# Side-chain replacements in a minibinder for a DUF2849 protein

The target is a DUF2849 domain-containing protein from an Alphaproteobacteria bacterium.

Target sequence: MTARIITANRLDTGIVVYLNQLFDWSTEISAARVITEDSEVEDVLKIVDRAKIGENVVGVYAIDVDDTDEIDVPVPLRFRERIRVNGPTVSPHHVTPHHA

Starting binder: QSLKEFEKLFEKHFKKELFFALKLLKIVGGDISEELEQLIKDYEKNGAASKELREKLKKSPELKKEFEAAIDLFWDEYDKLQQ

This is the structural model for those sequences.
């Protein structure tokens, strides 16, 4: 089941973000607003372009994701977009924790 | 040499895509605007653009297009590395 989500980069920090259901930007793709209709994608892109939330980001565009029943988190179809989610090889959770 | 540095920066800051794209543009593109030079400095020193610089950048469609071109350049170069 192929759907779309909206992604951009925050202007202040340069980080990758995804448009959520509240029309806010989230760093977590799990919070992304999943859009199944092409007409809604175009409407959302116009809204972001004209709204204040669009002023805080650059490079706003839609990407194709797989939104299957087995996976609750959208999975981007293009390799580049999967790298934007997870990075190339390094997990953020491998930072040395102080939990003993 | 510049490709090795690019890979190391990307692994360290993988979610700061705009920062990497701007650094690459500076390396391969030569001349970039003074505002983008300052943005790179702000990212390096503070992790974020100053409020004053952000307000300038929000009002400039030309600078936003320069950001988008930097991101496109970044992914074009990455694709070459992957064959």
């Amino acid at each position: 089941m192929t759907a779309r989500i909206i992604t951009a980069n925050r202007l202040d920090t340069g980080i990758v973000v995804y448009l959520n259901q509240l029309f806010d930007w989230s760093t977590e793709i799990s919070a992304a607003r999943v859009i199944t209709e092409d007409s809604e994608v175009e409407d959302v892109l116009k809204i972001v372009d004209r709204a204040k939330i669009g002023e805080n980001v650059v490079g706003v565009y839609a990407i194709d994701v797989d939104d299957t029943d087995e996976i609750d988190v959208p999975v981007p179809l293009r390799f580049r977009e999967r790298i934007r989610v997870n990075g190339p090889t390094v997990s953020p959770h491998h930072v040395t924790p102080h939990h003993a | 040499q510049s490709l090795k540095e690019f890979e190391k920066l990307f692994e360290k800051h993988f979610k700061k895509e705009l920062f990497f794209a701007l650094k690459l543009l500076k390396i391969v593109g030569g001349d970039i605007s003074e505002e983008l030079e300052q943005l790179i400095k702000d990212y390096e020193k503070n992790g974020a653009a100053s409020k004053e610089l952000r307000e300038k950048l929000k009002k400039s469609p030309e600078l936003k297009k320069e950001f988008e071109a930097a991101i496109d350049l970044f992914w074009d170069e990455y694709d070459k590395l992957q064959q």

All structures here are computed, and their effects on binding are predicted rather than measured.

1. Leu18→Asp + Gly47→Asn + Lys64→Leu. Predicted affinity falls below that of the starting design, the first incumbent. Binder Leu18 rests against target Asn9 and Gly14, with a backbone hydrogen bond to the latter, while the other two positions contribute little. The candidate has no reliable pose. Burying a carboxylate at 18 may be costly, but that replacement is not isolated.

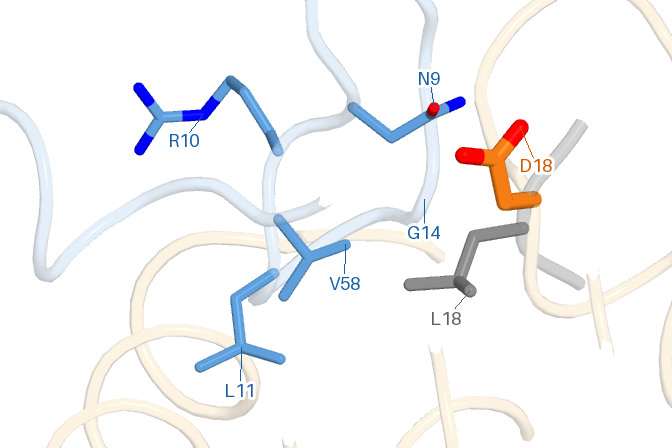
Leu18→Asp on the earlier pose near target Asn9 and Gly14, with the old side chain gray, the new orange and target residues blue. Dashes in these pictures mark polar contacts in a single prediction; a bond that most other predictions lack is treated as absent in the text.

2. Ala49→Asn. By the model's reckoning, this candidate binds more weakly than the incumbent. Binder Ala49 lies in a loop and makes a backbone hydrogen bond with target Asp12. Asparagine gives no dependable pose, perhaps because it disturbs the loop geometry behind that bond.

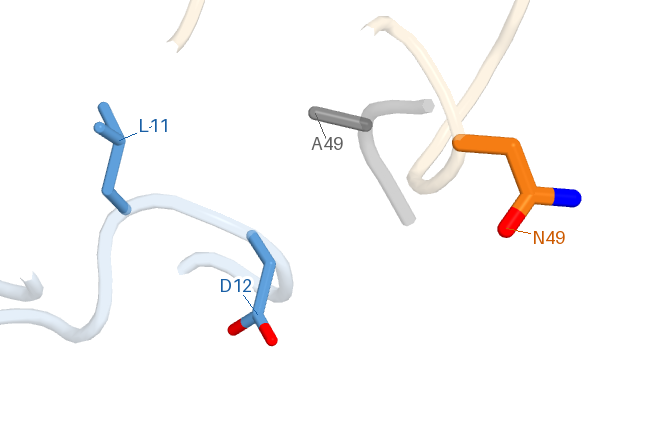
Ala49→Asn beside target Leu11 and Asp12.

3. Phe10→Tyr + Lys15→Arg + Phe67→Pro. The forecast is worse binding. In the incumbent, Phe10 meets target Ile83 and Pro88, Lys15 hydrogen-bonds to the backbone of target Val16 and Val85, and Phe67 covers target Leu11 and Val58. The candidate cannot be placed confidently. Proline, which disrupts helices, is a plausible cause in the fifth helix.

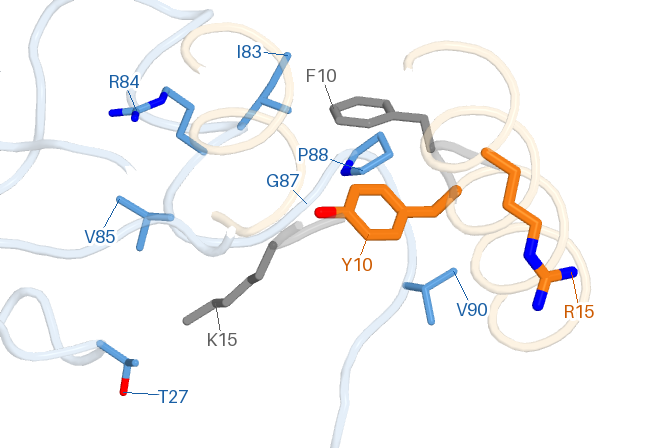
Lys15→Arg and Phe10→Tyr on the earlier pose, near target Ile83, Val85 and Pro88.

4. Ala49→Val is a predicted setback. As with asparagine, no reliable pose remains to show the backbone bond to target Asp12. Valine branches close to the main chain, which may restrict the loop.

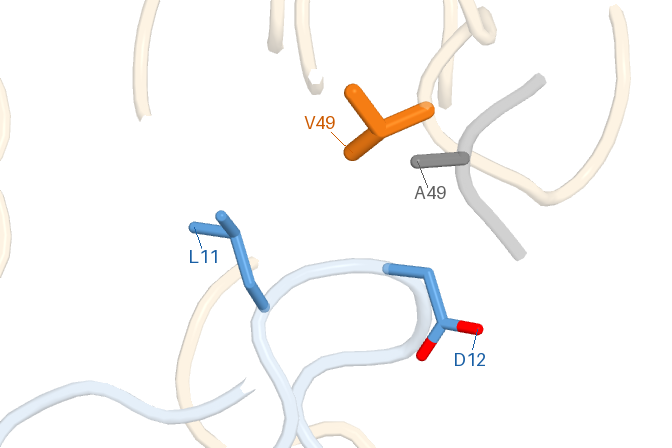
Ala49→Val beside target Leu11 and Asp12.

5. After Leu18→Tyr, the binder is expected to lose affinity. Leucine fits against target Asn9 and Gly14 near the start of the binder's second helix, whereas tyrosine leaves the pose uncertain. A large ring may crowd this close approach to the target backbone.

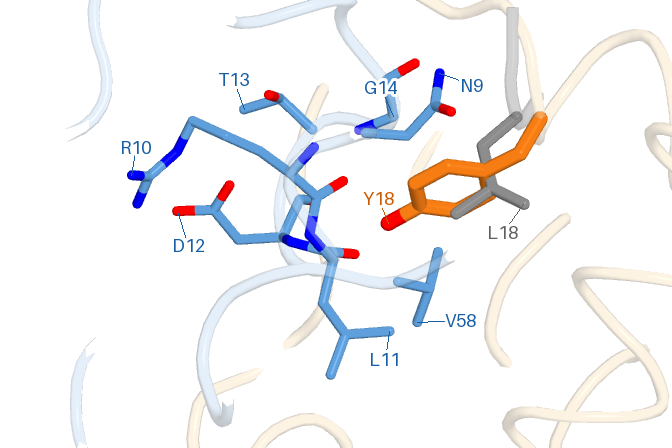
Leu18→Tyr on the earlier pose, near target Asn9 and Gly14.

6. Phe10→Leu + Glu17→Ile + Leu18→Phe. Predicted affinity goes down, and no trustworthy pose emerges. Binder Glu17 forms a salt bridge with target Arg84 and a hydrogen bond to target Asn9, roles an isoleucine side chain cannot fill. The smaller residue at 10 and the ring at 18 may also contribute.

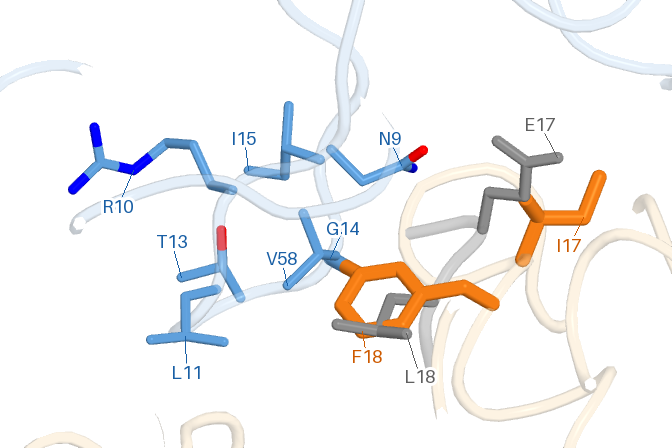
Leu18→Phe and Glu17→Ile near target Asn9, Gly14 and Ile15.

7. Glu11→Asp + Phe14→Glu + Tyr78→Lys. The model rates this candidate a weaker binder, without a settled pose. Binder Phe14 lies across target Asn86, Gly87 and Pro88, Tyr78 contacts target Ile83, and Glu11 only grazes the target. Exchanging both rings for charges probably sacrifices nonpolar packing.

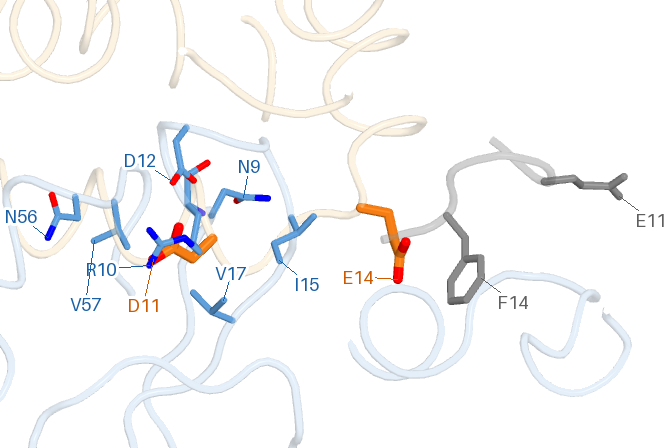
Phe14→Glu and Glu11→Asp on the earlier pose, with target Asn9, Arg10, Asp12 and Ile15.

8. For Arg54→Gln, the prediction is better binding. In the fourth helix, glutamine keeps arginine's packing against target Asp12 but gives up the salt bridge. Elsewhere, binder Phe14 extends onto target Arg84 and Val85, and Lys15 gains a hydrogen bond to the backbone of target Thr27. The binder may seat better, though the local contacts do not explain why. This candidate becomes the incumbent.

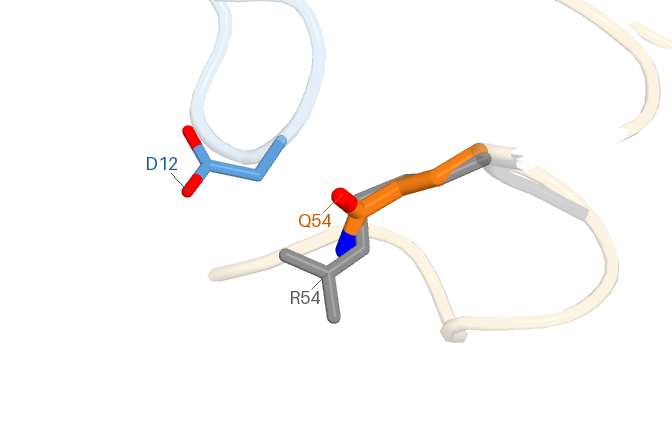
Arg54→Gln beside target Asp12.

9. Phe14→Gly + Tyr43→Phe + Gln82→Ser is likely a large setback, and its modelled pose is unreliable. Glycine removes the ring that spans target Arg84 through Pro88. In the third helix, phenylalanine lacks the hydroxyl of Tyr43, a residue that hydrogen-bonds to the backbone of target Leu11 and Gly14. Binder Gln82 has no lasting contact to lose.

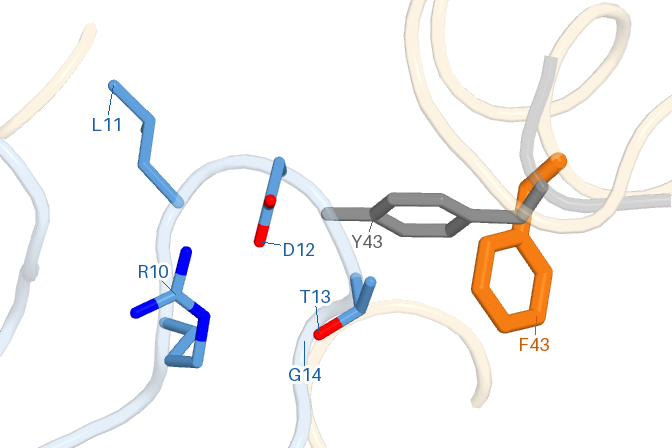
Tyr43→Phe beside target Leu11, Thr13 and Gly14.

10. After Phe14→Gly alone, a loss in affinity is expected. The position loses its hold on the target and the pose shifts, separating binder Phe10 from target Ile83 and Phe67 from target Asn9. The ring thus appears to position the wider interface. The loss is milder than in candidate 9, suggesting an added cost there, plausibly from Tyr43→Phe.

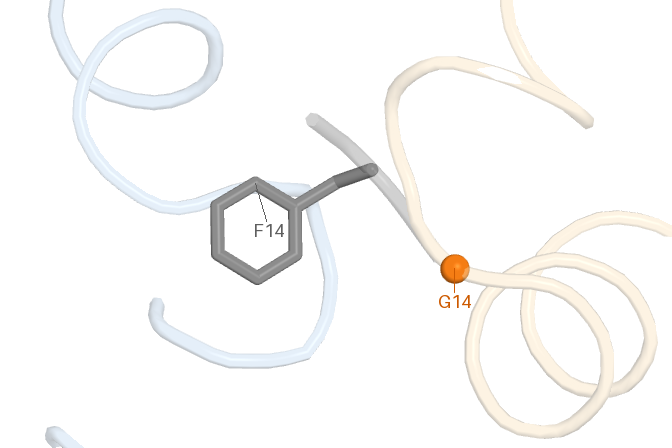
Phe14→Gly, with the old binder laid onto the new pose and no target residue near enough to draw.

11. Ala49→Phe + Ile71→Lys + Gln82→Ser. Predicted affinity drops. Binder Phe49 keeps the backbone bond to target Asp12 and adds packing on Asp12 and Thr13, so bulk can fit here. Binder Lys71, replacing an isoleucine that only brushes target Arg80, hydrogen-bonds to target Asn9 but brings positive charge near target Arg84. Binder Asp72 also loses its salt bridge to target Arg80, and Ser82 stays clear. Repulsion may outweigh the new contacts.

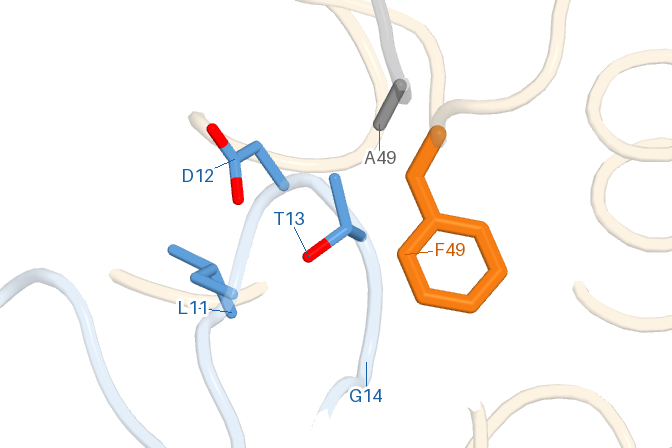
Ala49→Phe beside target Asp12 and Thr13.

12. Phe14→Gly + Gly47→Lys + Ala49→Phe. By the model's estimate, the candidate is weaker than the incumbent, and its placement is uncertain. Losing the ring against target Arg84 through Pro88 is already unfavorable alone, so little can be inferred about the two loop replacements near target Asp12.

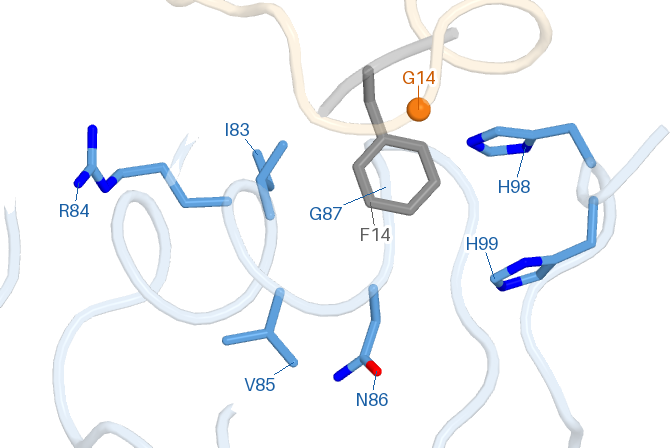
Phe14→Gly on the earlier pose, beside target Arg84, Val85, Asn86 and Gly87.

13. Lys12→Arg + Tyr43→His + Lys64→Asn. The forecast is much worse binding, with no dependable pose. Binder Lys12 and Lys64 make little or no contact, which points to Tyr43. Histidine is shorter and may neither reach the backbone of target Leu11 and Gly14 nor pack as well against target Thr13.

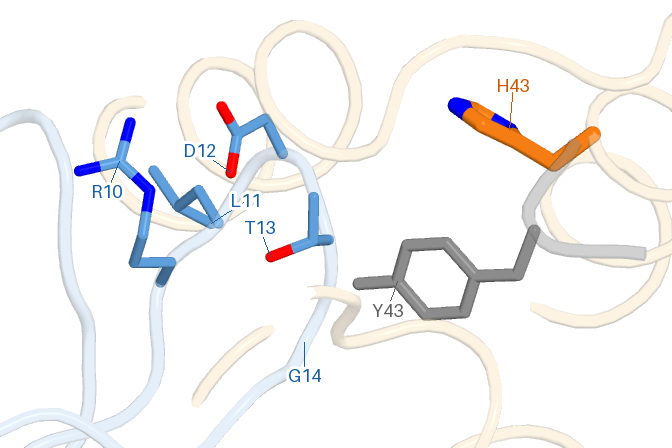
Tyr43→His on the earlier pose, near target Leu11, Thr13 and Gly14.

14. Gly47→Lys + Lys58→Arg + Phe67→Met is a large predicted improvement. Binder Arg58 stays against target Glu55, leaves target Leu11 and hydrogen-bonds to target Asn56. Met67 keeps phenylalanine's contact with target Val58 and trades Asn9 for Leu11, a nonpolar pairing that may suit its flexible chain. Lys47, like glycine, only skims target Asp12 and Thr13. Binder Glu68 also gains packing on target Val58, and Lys15 bonds to the target Val85 backbone. The credit cannot be divided, and all three replacements pass into the new incumbent.

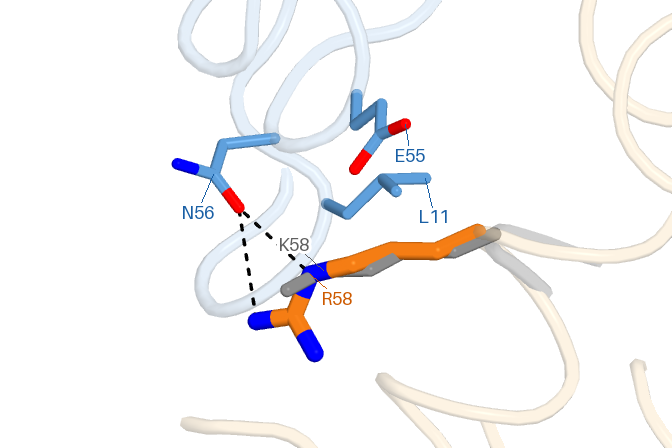
Lys58→Arg beside target Leu11, Glu55 and Asn56.

15. After Phe10→Tyr + Phe14→Lys + Lys15→Glu, the binder is expected to lose much of its affinity. Binder Tyr10 keeps target Pro88 but loses Ile83. Positions 14 and 15 disengage, forfeiting the ring's packing and the bonds to target Val16 and Val85. Positive target Arg84 may be a poor neighbor for lysine at 14.

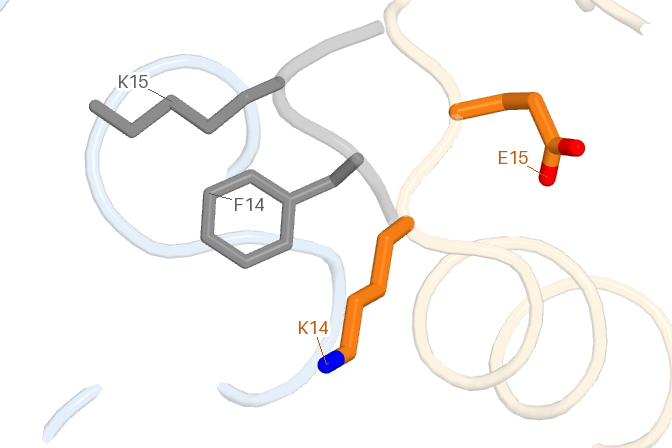
Phe14→Lys and Lys15→Glu, with the old binder laid onto the new pose and no target residue near enough to draw.

16. Glu11→Asp + Glu17→Asp + Ala49→Gly. Predicted affinity falls steeply. Binder Asp11 still touches target Pro88. Asp17 keeps the hydrogen bond to target Asn9 and the salt bridge to Arg84, but loses glutamate's packing on target Val16 and Arg84. Gly49 lets go of target Asp12, and Lys15 of target Val85. Preserving charge seems insufficient when a side chain shortens and a loop loosens.

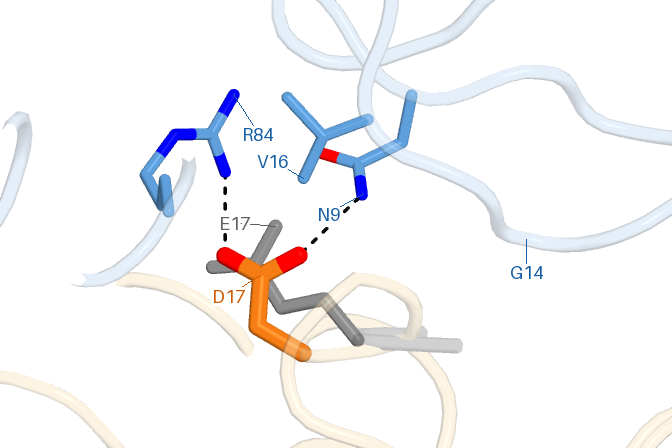
Glu17→Asp beside target Asn9, Val16 and Arg84.

17. Lys15→Gly + Glu34→Lys + Lys64→Arg. The model judges this a far weaker binder. Gly15 loses the bonds to target Val16 and Val85, and neighboring Phe14 slips off Val85, perhaps because the loop is more flexible. Binder Arg64 keeps lysine's hydrogen bond to the target Val57 backbone and adds one to Gly54, but stops packing on Val58. Position 34 stays out of contact.

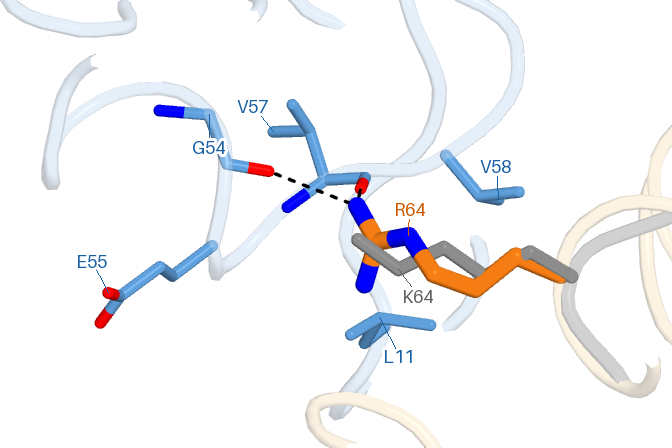
Lys64→Arg near target Gly54, Val57 and Val58.

18. For Phe14→Leu + Lys64→Arg + Glu68→Phe, the prediction is much worse binding, without a reliable pose. Leucine offers less flat surface than Phe14 to target Arg84 through Pro88. Binder Glu68 packs against target Val58 and Gly59 and hydrogen-bonds to the Gly59 backbone, a bond a phenyl ring cannot make. Any of the replacements could contribute.

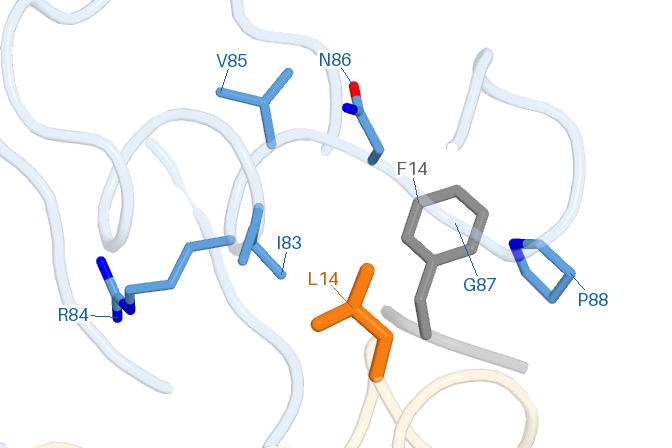
Phe14→Leu beside target Arg84, Asn86 and Pro88.

19. Lys16→Asn + Ala48→Val + Glu68→Gln is a large predicted setback. Two marginal binder positions gain contacts: Asn16 with target Thr13 and Gly14, and Val48 with target Asp12. However, Gln68 loses the hydrogen bond to target Gly59 and most of its packing, while binder Phe14 withdraws from target Val85 and Asn86. The new contacts apparently do not compensate.

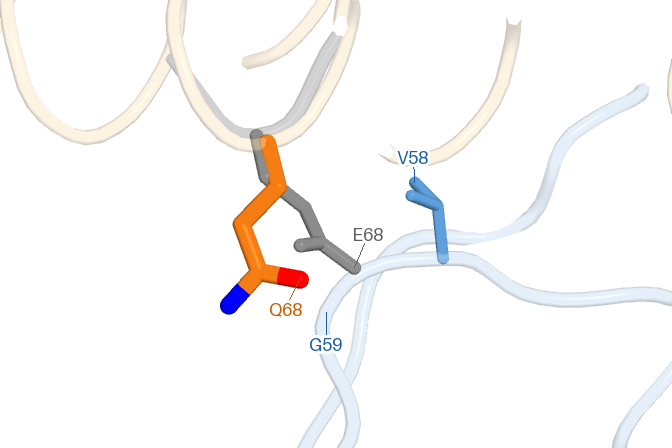
Glu68→Gln beside target Val58 and Gly59.

The best design overall is candidate 14, carrying Gly47→Lys + Arg54→Gln + Lys58→Arg + Phe67→Met. It is predicted to bind far better than the starting design, with a confidently modelled interface.

Final binder: QSLKEFEKLFEKHFKKELFFALKLLKIVGGDISEELEQLIKDYEKNKAASKELQEKLRKSPELKKEMEAAIDLFWDEYDKLQQ

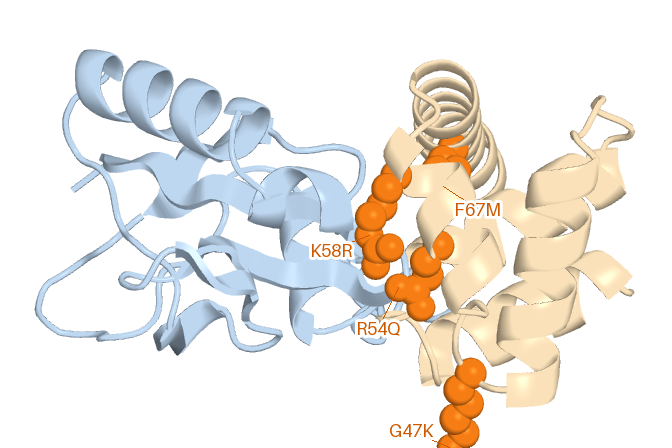
The final complex, with the target pale blue, the binder pale orange and side chains that differ from the start as orange spheres.

The predictions favor a binder that covers the target's nonpolar patches and pairs with its exposed backbone. Phe14 provides a broad ring against target Arg84 through Pro88, while Phe10, Trp75 and Tyr78 gather around target Ile83. Lys15, Leu18, Tyr43 and Ala49 hydrogen-bond to the target backbone, chiefly between Leu11 and Val16. Here the preferences appear to be an aliphatic side chain at 18, a hydroxyl-bearing ring at 43 and alanine at 49, with a full-length acid at 17 for target Arg84.

Neutral glutamine at 54 is favored over arginine beside target Asp12. Arg58 near target Asn56 and Met67 on target Leu11 and Val58 are supported only as a group with Lys47, and Glu68 adds a bond to target Gly59. The predictions argue against removing the ring at 14 or placing tyrosine at 18 or asparagine or valine at 49. Less directly, they discourage glycine at 15 or 49, proline in the fifth helix, and added positive charge near target Arg84.